# Designing a minibinder against a Bacteroidota ribonuclease D

The target was ribonuclease D from Bacteroidota, possibly a single domain of the protein. The site centred on one of its β-strands, together with the adjoining loop, the N-terminus and a nearby helix.

Target sequence: MADLIKHSRLGFDTETKPAFKRGQTHKVALMQLSTMEVCYLFRLNKIGYPDELDEIICNPDIKKIGLSLRDDFAAIRKRSDKKPQNFIDLQSFVDEYDIDDNGLQRIYAILFGKKISKNQRLSNWEASVLSEAQKNYAAMDAWACLRIYNHLISNGSE

Starting minibinder, 88 residues: SEAVRRFREALRRSRRELERLRRSGSSSSASRERLMADAFAALLALLPLLKQDADELSASEFRRHFREVARFMSAFGLEVKLVSRADQ

This is the structural model for those sequences.
Amino acid sequence: MADLIKHSRLGFDTETKPAFKRGQTHKVALMQLSTMEVCYLFRLNKIGYPDELDEIICNPDIKKIGLSLRDDFAAIRKRSDKKPQNFIDLQSFVDEYDIDDNGLQRIYAILFGKKISKNQRLSNWEASVLSEAQKNYAAMDAWACLRIYNHLISNGSE
Amino acid sequence: SEAVRRFREALRRSRRELERLRRSGSSSSASRERLMADAFAALLALLPLLKQDADELSASEFRRHFREVARFMSAFGLEVKLVSRADQ
């Protein structure tokens, strides 16, 4: 937690076990916070929602960058009475940079000419042991949000 | 070298605490929080070495120590990944 709080910006994402049956829903199983070097993957189905994590999510001095955050905020409010603060949703933010797409893979490809995978999107995020492929996928999504934001502000802030 | 010493000390402390919890069968919230704090202190001591030349640690030694901390933290539901070249 001390490493995370020294950064002014973090990449953010969550993962939930897919619901394949009518009426089936699942709670968020994984919340990711990423620096440019290290991604922290909090397995909420195993550890609950720790106070230290809630403090970061609600810290107005730490910017969290994610994509399509409405569902993420709903999930956080189910676990905490505090309001999430200082989030940037890339889905609307990229409009300021004339990017018409709003999907993470497409935005990343437009800016960097590289693809990021969706191959673990529908995997079981409540598994007792996450595979290396699952961990890499989840970390990449959170990190990519941070990389996109940092790239845009460095090109546009002069 | 001071960073390496702090890392090794924090890791030894975390290992001892984990072994105590396994023997007692205790999984109280306070015990888990203390253990997470020790593991996090070890990671915090290691991370500055990631950006430095290999004067104190080689890249392979750094990755080995990082994996050890990551495995320890994974037992408590926190996964940690190096992401500096994640788009490869």

All structures and changes in binding described here came from computation, and none was checked by measurement.

The binder laid its own short strand alongside target Cys39 to Arg43, while its second and third helices covered the neighbouring surface. Each mutant was made from, and compared with, the best design so far, called the reference. Substitutions always refer to the binder.

## The paired strand and the second helix

E79D was predicted to be beneficial. Binder Glu79, in the strand, had made a backbone hydrogen bond to target Leu41, packed against Leu41, Arg43 and Lys135, and formed a salt bridge with Lys135. The shorter Asp kept the backbone bond and the packing on Leu41 and Lys135, but gave up the salt bridge and Arg43. Those losses did not explain the gain, though they suggested the ion pair was dispensable. This mutant became the reference.

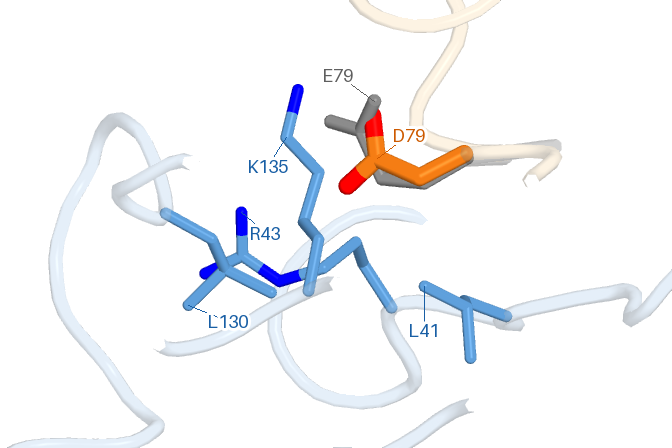
E79D beside target Leu41, Arg43, Leu130 and Lys135, with the old side chain in gray, the new one in orange and target residues in blue. In every panel, a dashed line is a polar contact in that particular model; the description keeps to bonds found in a majority of the models.

With K51E, predicted affinity was far lower. Binder Lys51, on the second helix, had rested against target Glu37 and formed a salt bridge with it. The mutant could not be placed on the target with confidence, probably because reversing the charge set two carboxylates against each other. Lys51 stayed.

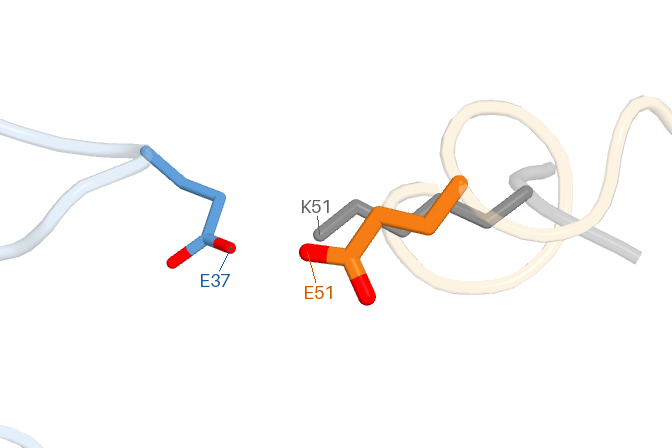
K51E near target Glu37, with the mutant laid onto the earlier design's pose.

F40H/F76L/L78I/K81V was superior by the score. On the second helix, Phe40 had lain against target Tyr40, whereas His40 hydrogen-bonded to the backbone of target Met1 and packed on Met1 and Ala2. Binder Leu43 now met Tyr40, and Leu44 met Ala2. Position 76, on the third helix, only grazed target Ile47 before and after, and Ile78 in the strand kept target Phe42 while letting go of Tyr40.

Binder Val81 gave up the lysine's salt bridge to target Glu132 and hydrogen bond to Asn136, but kept the backbone bond to Cys39 and packed on Leu41, Lys135 and Ala139. Binder Asp87 lost touch with target Tyr108 and Lys114. Valine suits both a strand and a largely nonpolar pocket, but no single substitution could be credited. All four were carried forward.

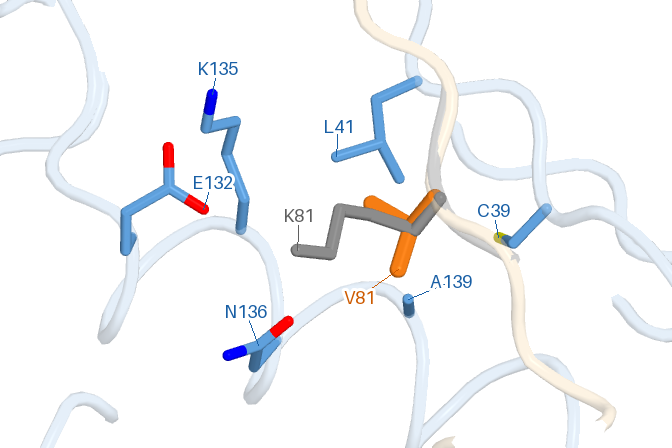
K81V among target Cys39, Leu41, Glu132, Lys135, Asn136 and Ala139.

G77N was predicted to be neutral. Binder Gly77, in the loop leading into the strand, made a backbone hydrogen bond to target Arg43. Asn preserved it and added packing on target Lys46 and Ile47, while binder Leu44 slipped off Ala2. There was apparently room for a side chain but no net reward, so Gly was kept.

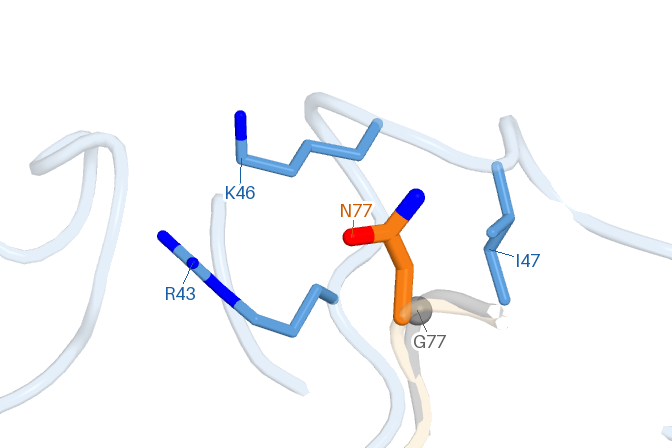
G77N beside target Arg43, Lys46 and Ile47.

## The helices and the target's N-terminus

L44K/M73I/L82M was expected to hurt. Binder Leu44 had packed on target Ala2 and Asp3, and Lys held no consistent contact despite the nearby acid. Position 73, on the third helix, had no stable contact either way, and strand position 82 stayed peripheral. Binder Val83 gained target Ala139 and Asp87 gained a salt bridge to Lys114. The lost N-terminal packing was a plausible cause, though it was not isolated, and the set was dropped.

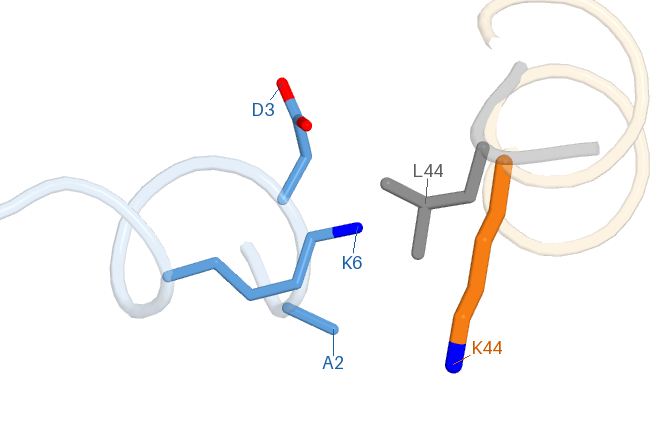
L44K near target Ala2, Asp3 and Lys6.

L44I/L47F/I78L was inferior by the score. Binder Ile44 packed on target Ala2 and Asp3 just as Leu had. Phe47, on the second helix, added target Asp3 to its contact with Val38, and Leu78 added Tyr40 to Phe42. The contacts grew and so offered no clear explanation. None of the three was kept.

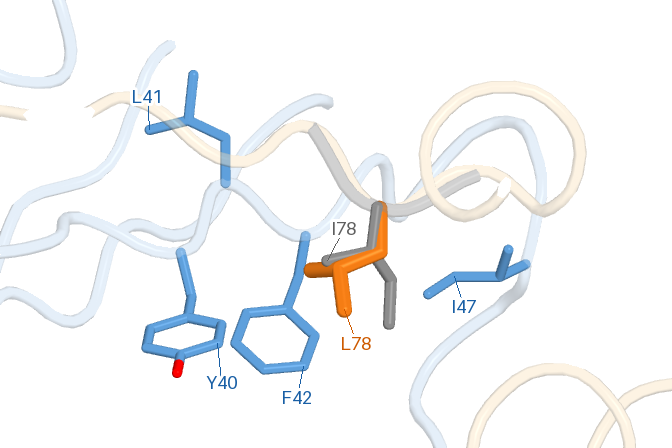
I78L beside target Tyr40, Leu41, Phe42 and Ile47.

L47F on its own was also predicted to be deleterious. Phe packed on target Val38 as Leu had, but binder Leu44 lost Ala2. The ring may have been too bulky for the helix to sit as before, and it could have accounted for the preceding result as well. Leu47 remained.

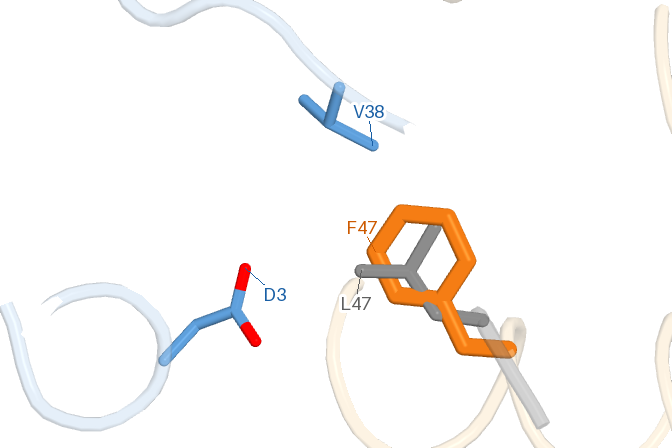
L47F near target Asp3 and Val38.

## Along the strand and into the tail

V81L left predicted affinity about the same. Leu retained the backbone bond to target Cys39 and the packing on Leu41, Lys135 and Ala139, and also reached Asn136. The pocket seemed to accept either aliphatic side chain, and Val was retained.

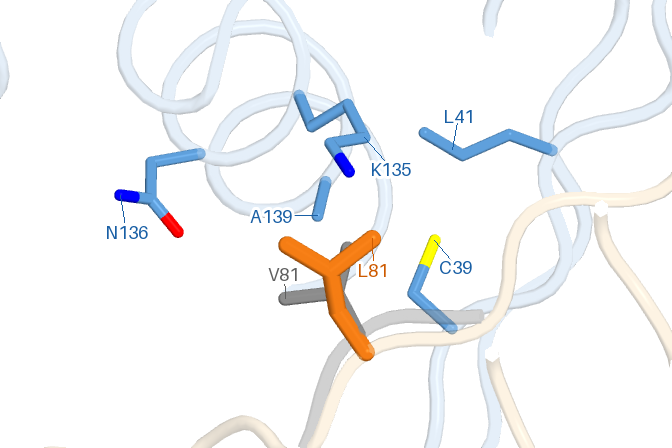
V81L among target Cys39, Leu41, Lys135, Asn136 and Ala139.

S84T was neutral by the score. Binder Ser84, just past the strand, had made a backbone hydrogen bond to target Glu37, while Thr had no lasting contact. That bond at the end of the pairing appeared to contribute little. The reference was unchanged.

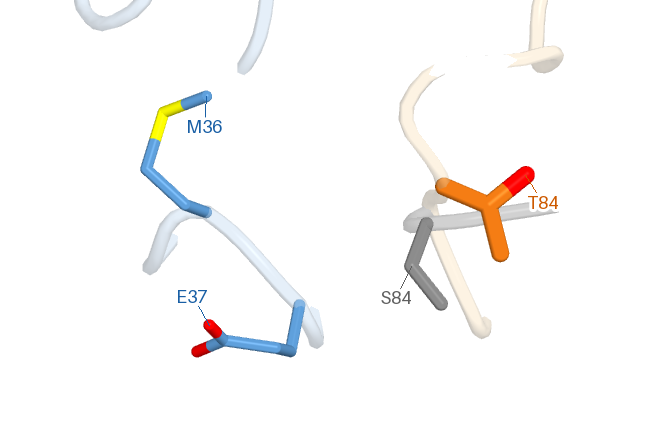
S84T near target Met36 and Glu37.

L82D was expected neither to help nor to hurt. Binder Leu82 had only brushed target Glu37 and Val38, and Asp brushed Glu37 alone. Binder Val80, Ser84 and Ala86 picked up target Val38, Glu37 and Met140 respectively, while Leu44 lost Ala2. Tolerance of so different a side chain suggested that position 82 lay outside the core of the interface. Asp was not adopted.

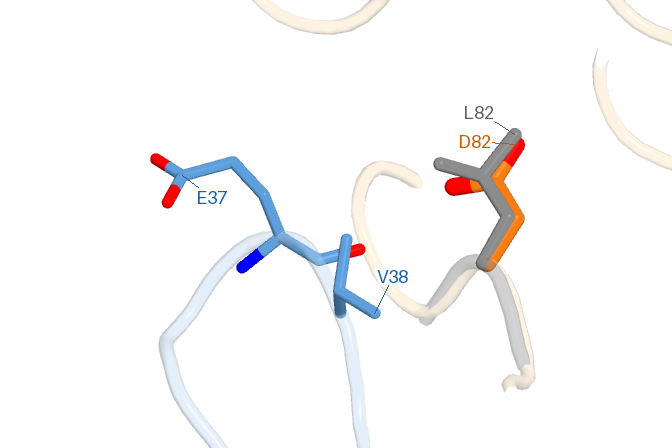
L82D near target Glu37 and Val38.

G77S/V81P/A86L was far less likely to bind, by the model. No reliable complex emerged to compare with the reference, in which binder Gly77 and Val81 made backbone bonds to target Arg43 and Cys39, and Ala86 in the tail skimmed Met140. Proline was the leading suspect, since it lacks the amide hydrogen used in strand pairing and distorts β-strands. It was not tested alone, however, and all three were discarded.

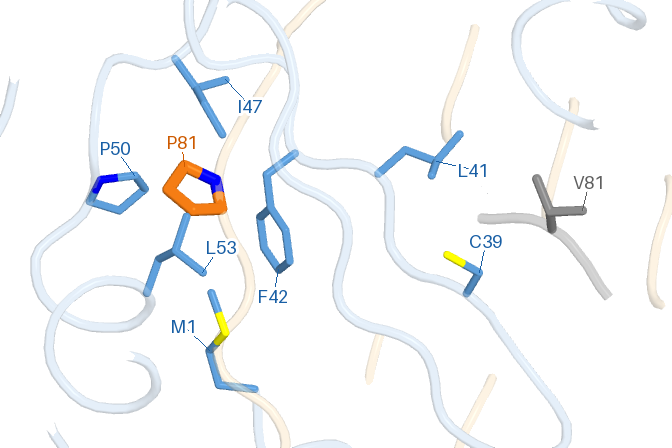
V81P with target residues including Cys39, Leu41 and Phe42, the mutant laid onto the earlier design's pose.

I78F gave lower predicted affinity. Binder Ile78 had packed on target Phe42, and Phe reached Ile47 as well. However, neighbouring Gly77 lost its backbone bond to target Arg43, and Leu44 lost Ala2. The larger ring may have pried open this end of the strand pairing, and Ile was kept.

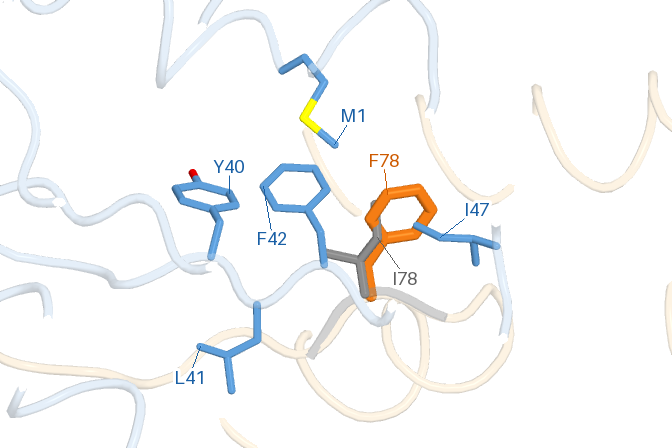
I78F among target Met1, Tyr40, Leu41, Phe42 and Ile47.

V80I was expected to help. Binder Val80, in the middle of the strand, had packed on target Tyr40, and Ile covered both Tyr40 and Val38. Binder Asp87 also formed a salt bridge with target Lys114. One extra methylene probably filled the hydrophobic space better while preserving the β-branching that favors a strand. This mutant became the reference.

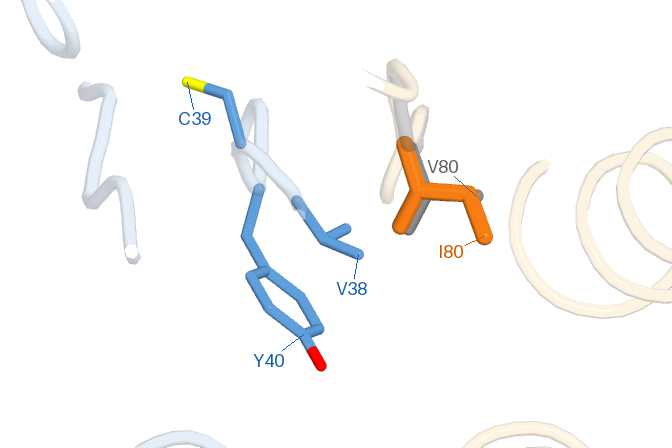
V80I beside target Val38, Cys39 and Tyr40.

A86L was predicted to be neutral. Binder Ala86 had no persistent contact in this reference, whereas Leu lay against Asn136, Ala139, Met140 and Trp143 on the target helix. Binder Val81 meanwhile lost target Leu41, so the new packing may have been offset along the strand. Ala stayed, and the result made A86L an unlikely sole cause of the earlier triple mutant's loss.

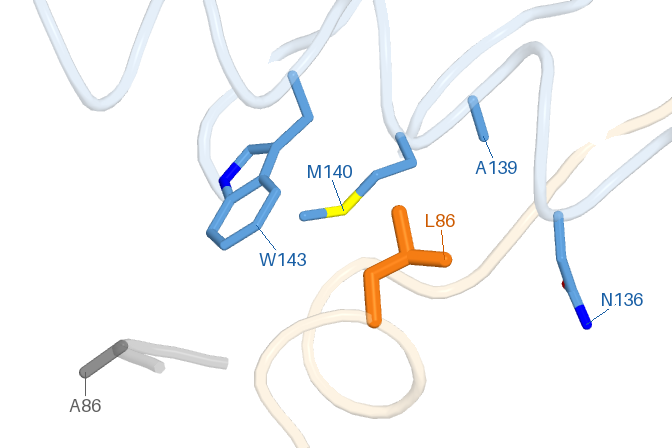
A86L against target Asn136, Ala139, Met140 and Trp143, with the old binder laid onto the new pose.

## Around target Val38 and Tyr40, and the C-terminal tail

L43K was predicted to be strongly deleterious. Binder Leu43 had packed on target Tyr40, but Lys only grazed Glu37. Along the same helix, Leu44 lost target Asp3, Leu47 lost Val38 and Leu50 lost Glu37. A charge in this hydrophobic spot seemed to unseat much of the helix, so Leu43 was retained.

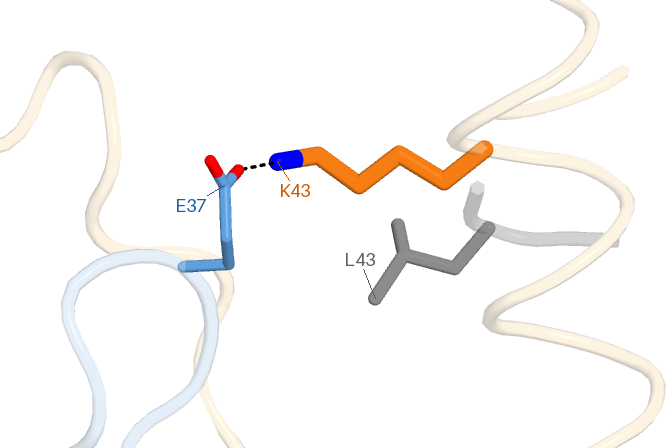
L43K near target Glu37, with the old binder laid onto the new pose.

A37E/L44A/D87N was more likely to bind, by the model. Binder position 37, on the second helix, made no regular contact as Ala or Glu. Ala44 still packed on target Ala2 and Asp3, and Leu47 gained Asp3. In the tail, Asn87 lost the salt bridge to target Lys114, and Ile80 no longer touched Val38. A smaller residue at 44 may have let the helix settle closer, but the contacts did not clearly explain the gain or assign it to one substitution. The three together formed the new reference.

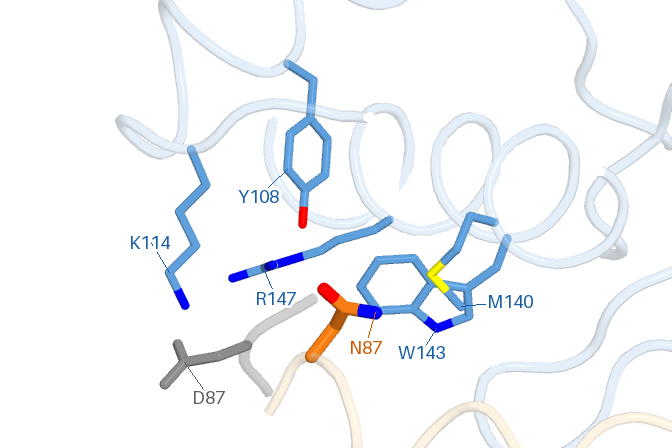
D87N near target Tyr108, Lys114, Met140, Trp143 and Arg147.

F66L was expected to hurt. Binder Phe66 had reached from the third helix to target Val38, and Leu made no sustained contact. The smaller side chain presumably could not span the gap, so Phe was kept.

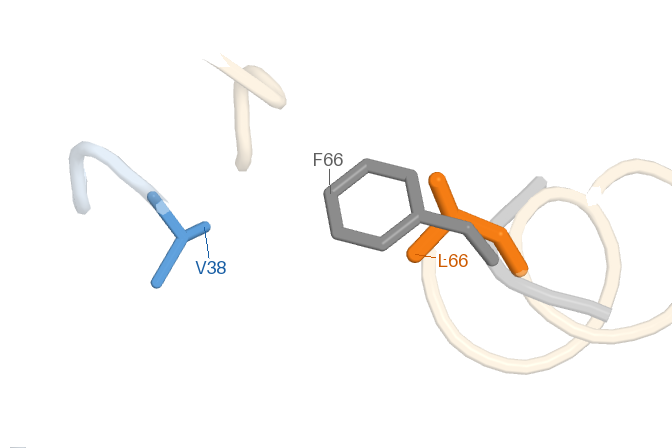
F66L near target Val38.

L50F/I80H/S84T/N87D was far inferior by the score, and the model found no convincing placement for it. In the reference, binder Leu50 had skimmed target Glu37, Ile80 had packed on Tyr40, Ser84 had bonded to the Glu37 backbone, and Asn87 had no settled contact. S84T had been neutral earlier and Asp87 had been present in previous references. Suspicion therefore fell on the polar His in a hydrophobic spot or the bulkier Phe50, which could not be separated. The set was dropped.

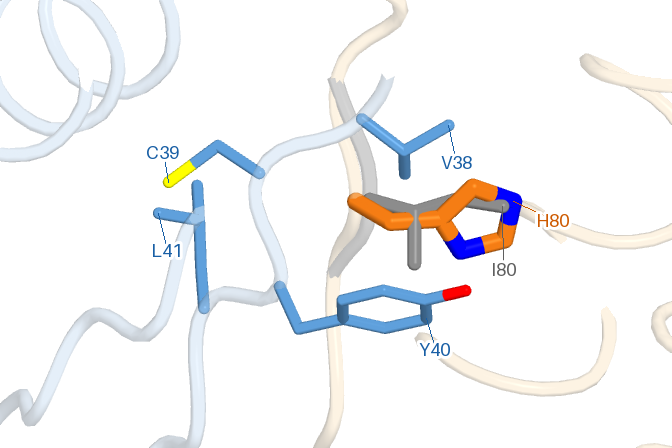
I80H beside target Val38, Cys39, Tyr40 and Leu41.

## The resulting design

The best design overall was the A37E/L44A/D87N mutant, which also carried E79D, F40H/F76L/L78I/K81V and V80I. It was far superior to the start by the score, and its interface was predicted with confidence.

Final sequence: SEAVRRFREALRRSRRELERLRRSGSSSSASRERLMEDAHAALAALLPLLKQDADELSASEFRRHFREVARFMSALGIDIVLVSRANQ

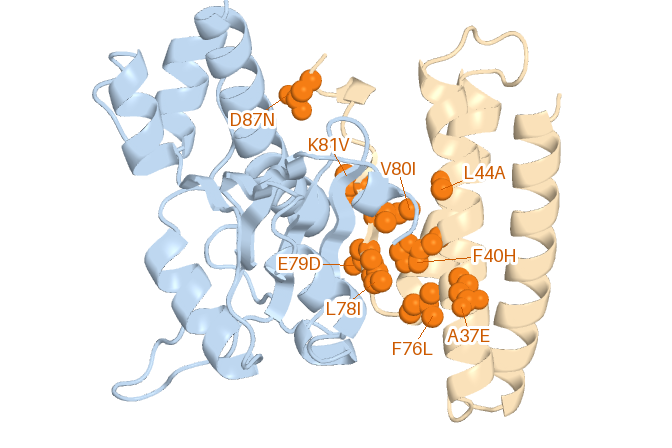
The whole final complex, with the target in pale blue, the binder in pale orange and side chains that differ from the start as orange spheres.

## What this target wanted from a binder

The predictions favored an intact strand pairing, with backbone bonds from binder positions 77, 79, 81 and 83 to target Arg43, Leu41, Cys39 and Glu37. Along it, they favored Ile over Phe at 78, Asp over Glu at 79, Ile over Val at 80, and either Val or Leu at 81. Binder Val83 lay against target Val38, Met140 and Trp143, though it was never varied.

From the helices, they favored hydrophobic cover for target Tyr40 and Val38, supplied by binder Leu43, Leu47 and Phe66, and a positive Lys51 opposite target Glu37. His40 and Ala44 fitted the target's N-terminus, although each arrived with other substitutions. Positions 82, 84 and 86 tolerated the single changes tried, and salt bridges from 79, 81 and 87 appeared dispensable.

The changes to avoid, by these predictions, were lysine at 43, an acid at 51, an aromatic ring at 47 or 78, and a smaller side chain at 66. Proline at 81 and histidine at 80 were also suspect, on evidence from combined mutants only.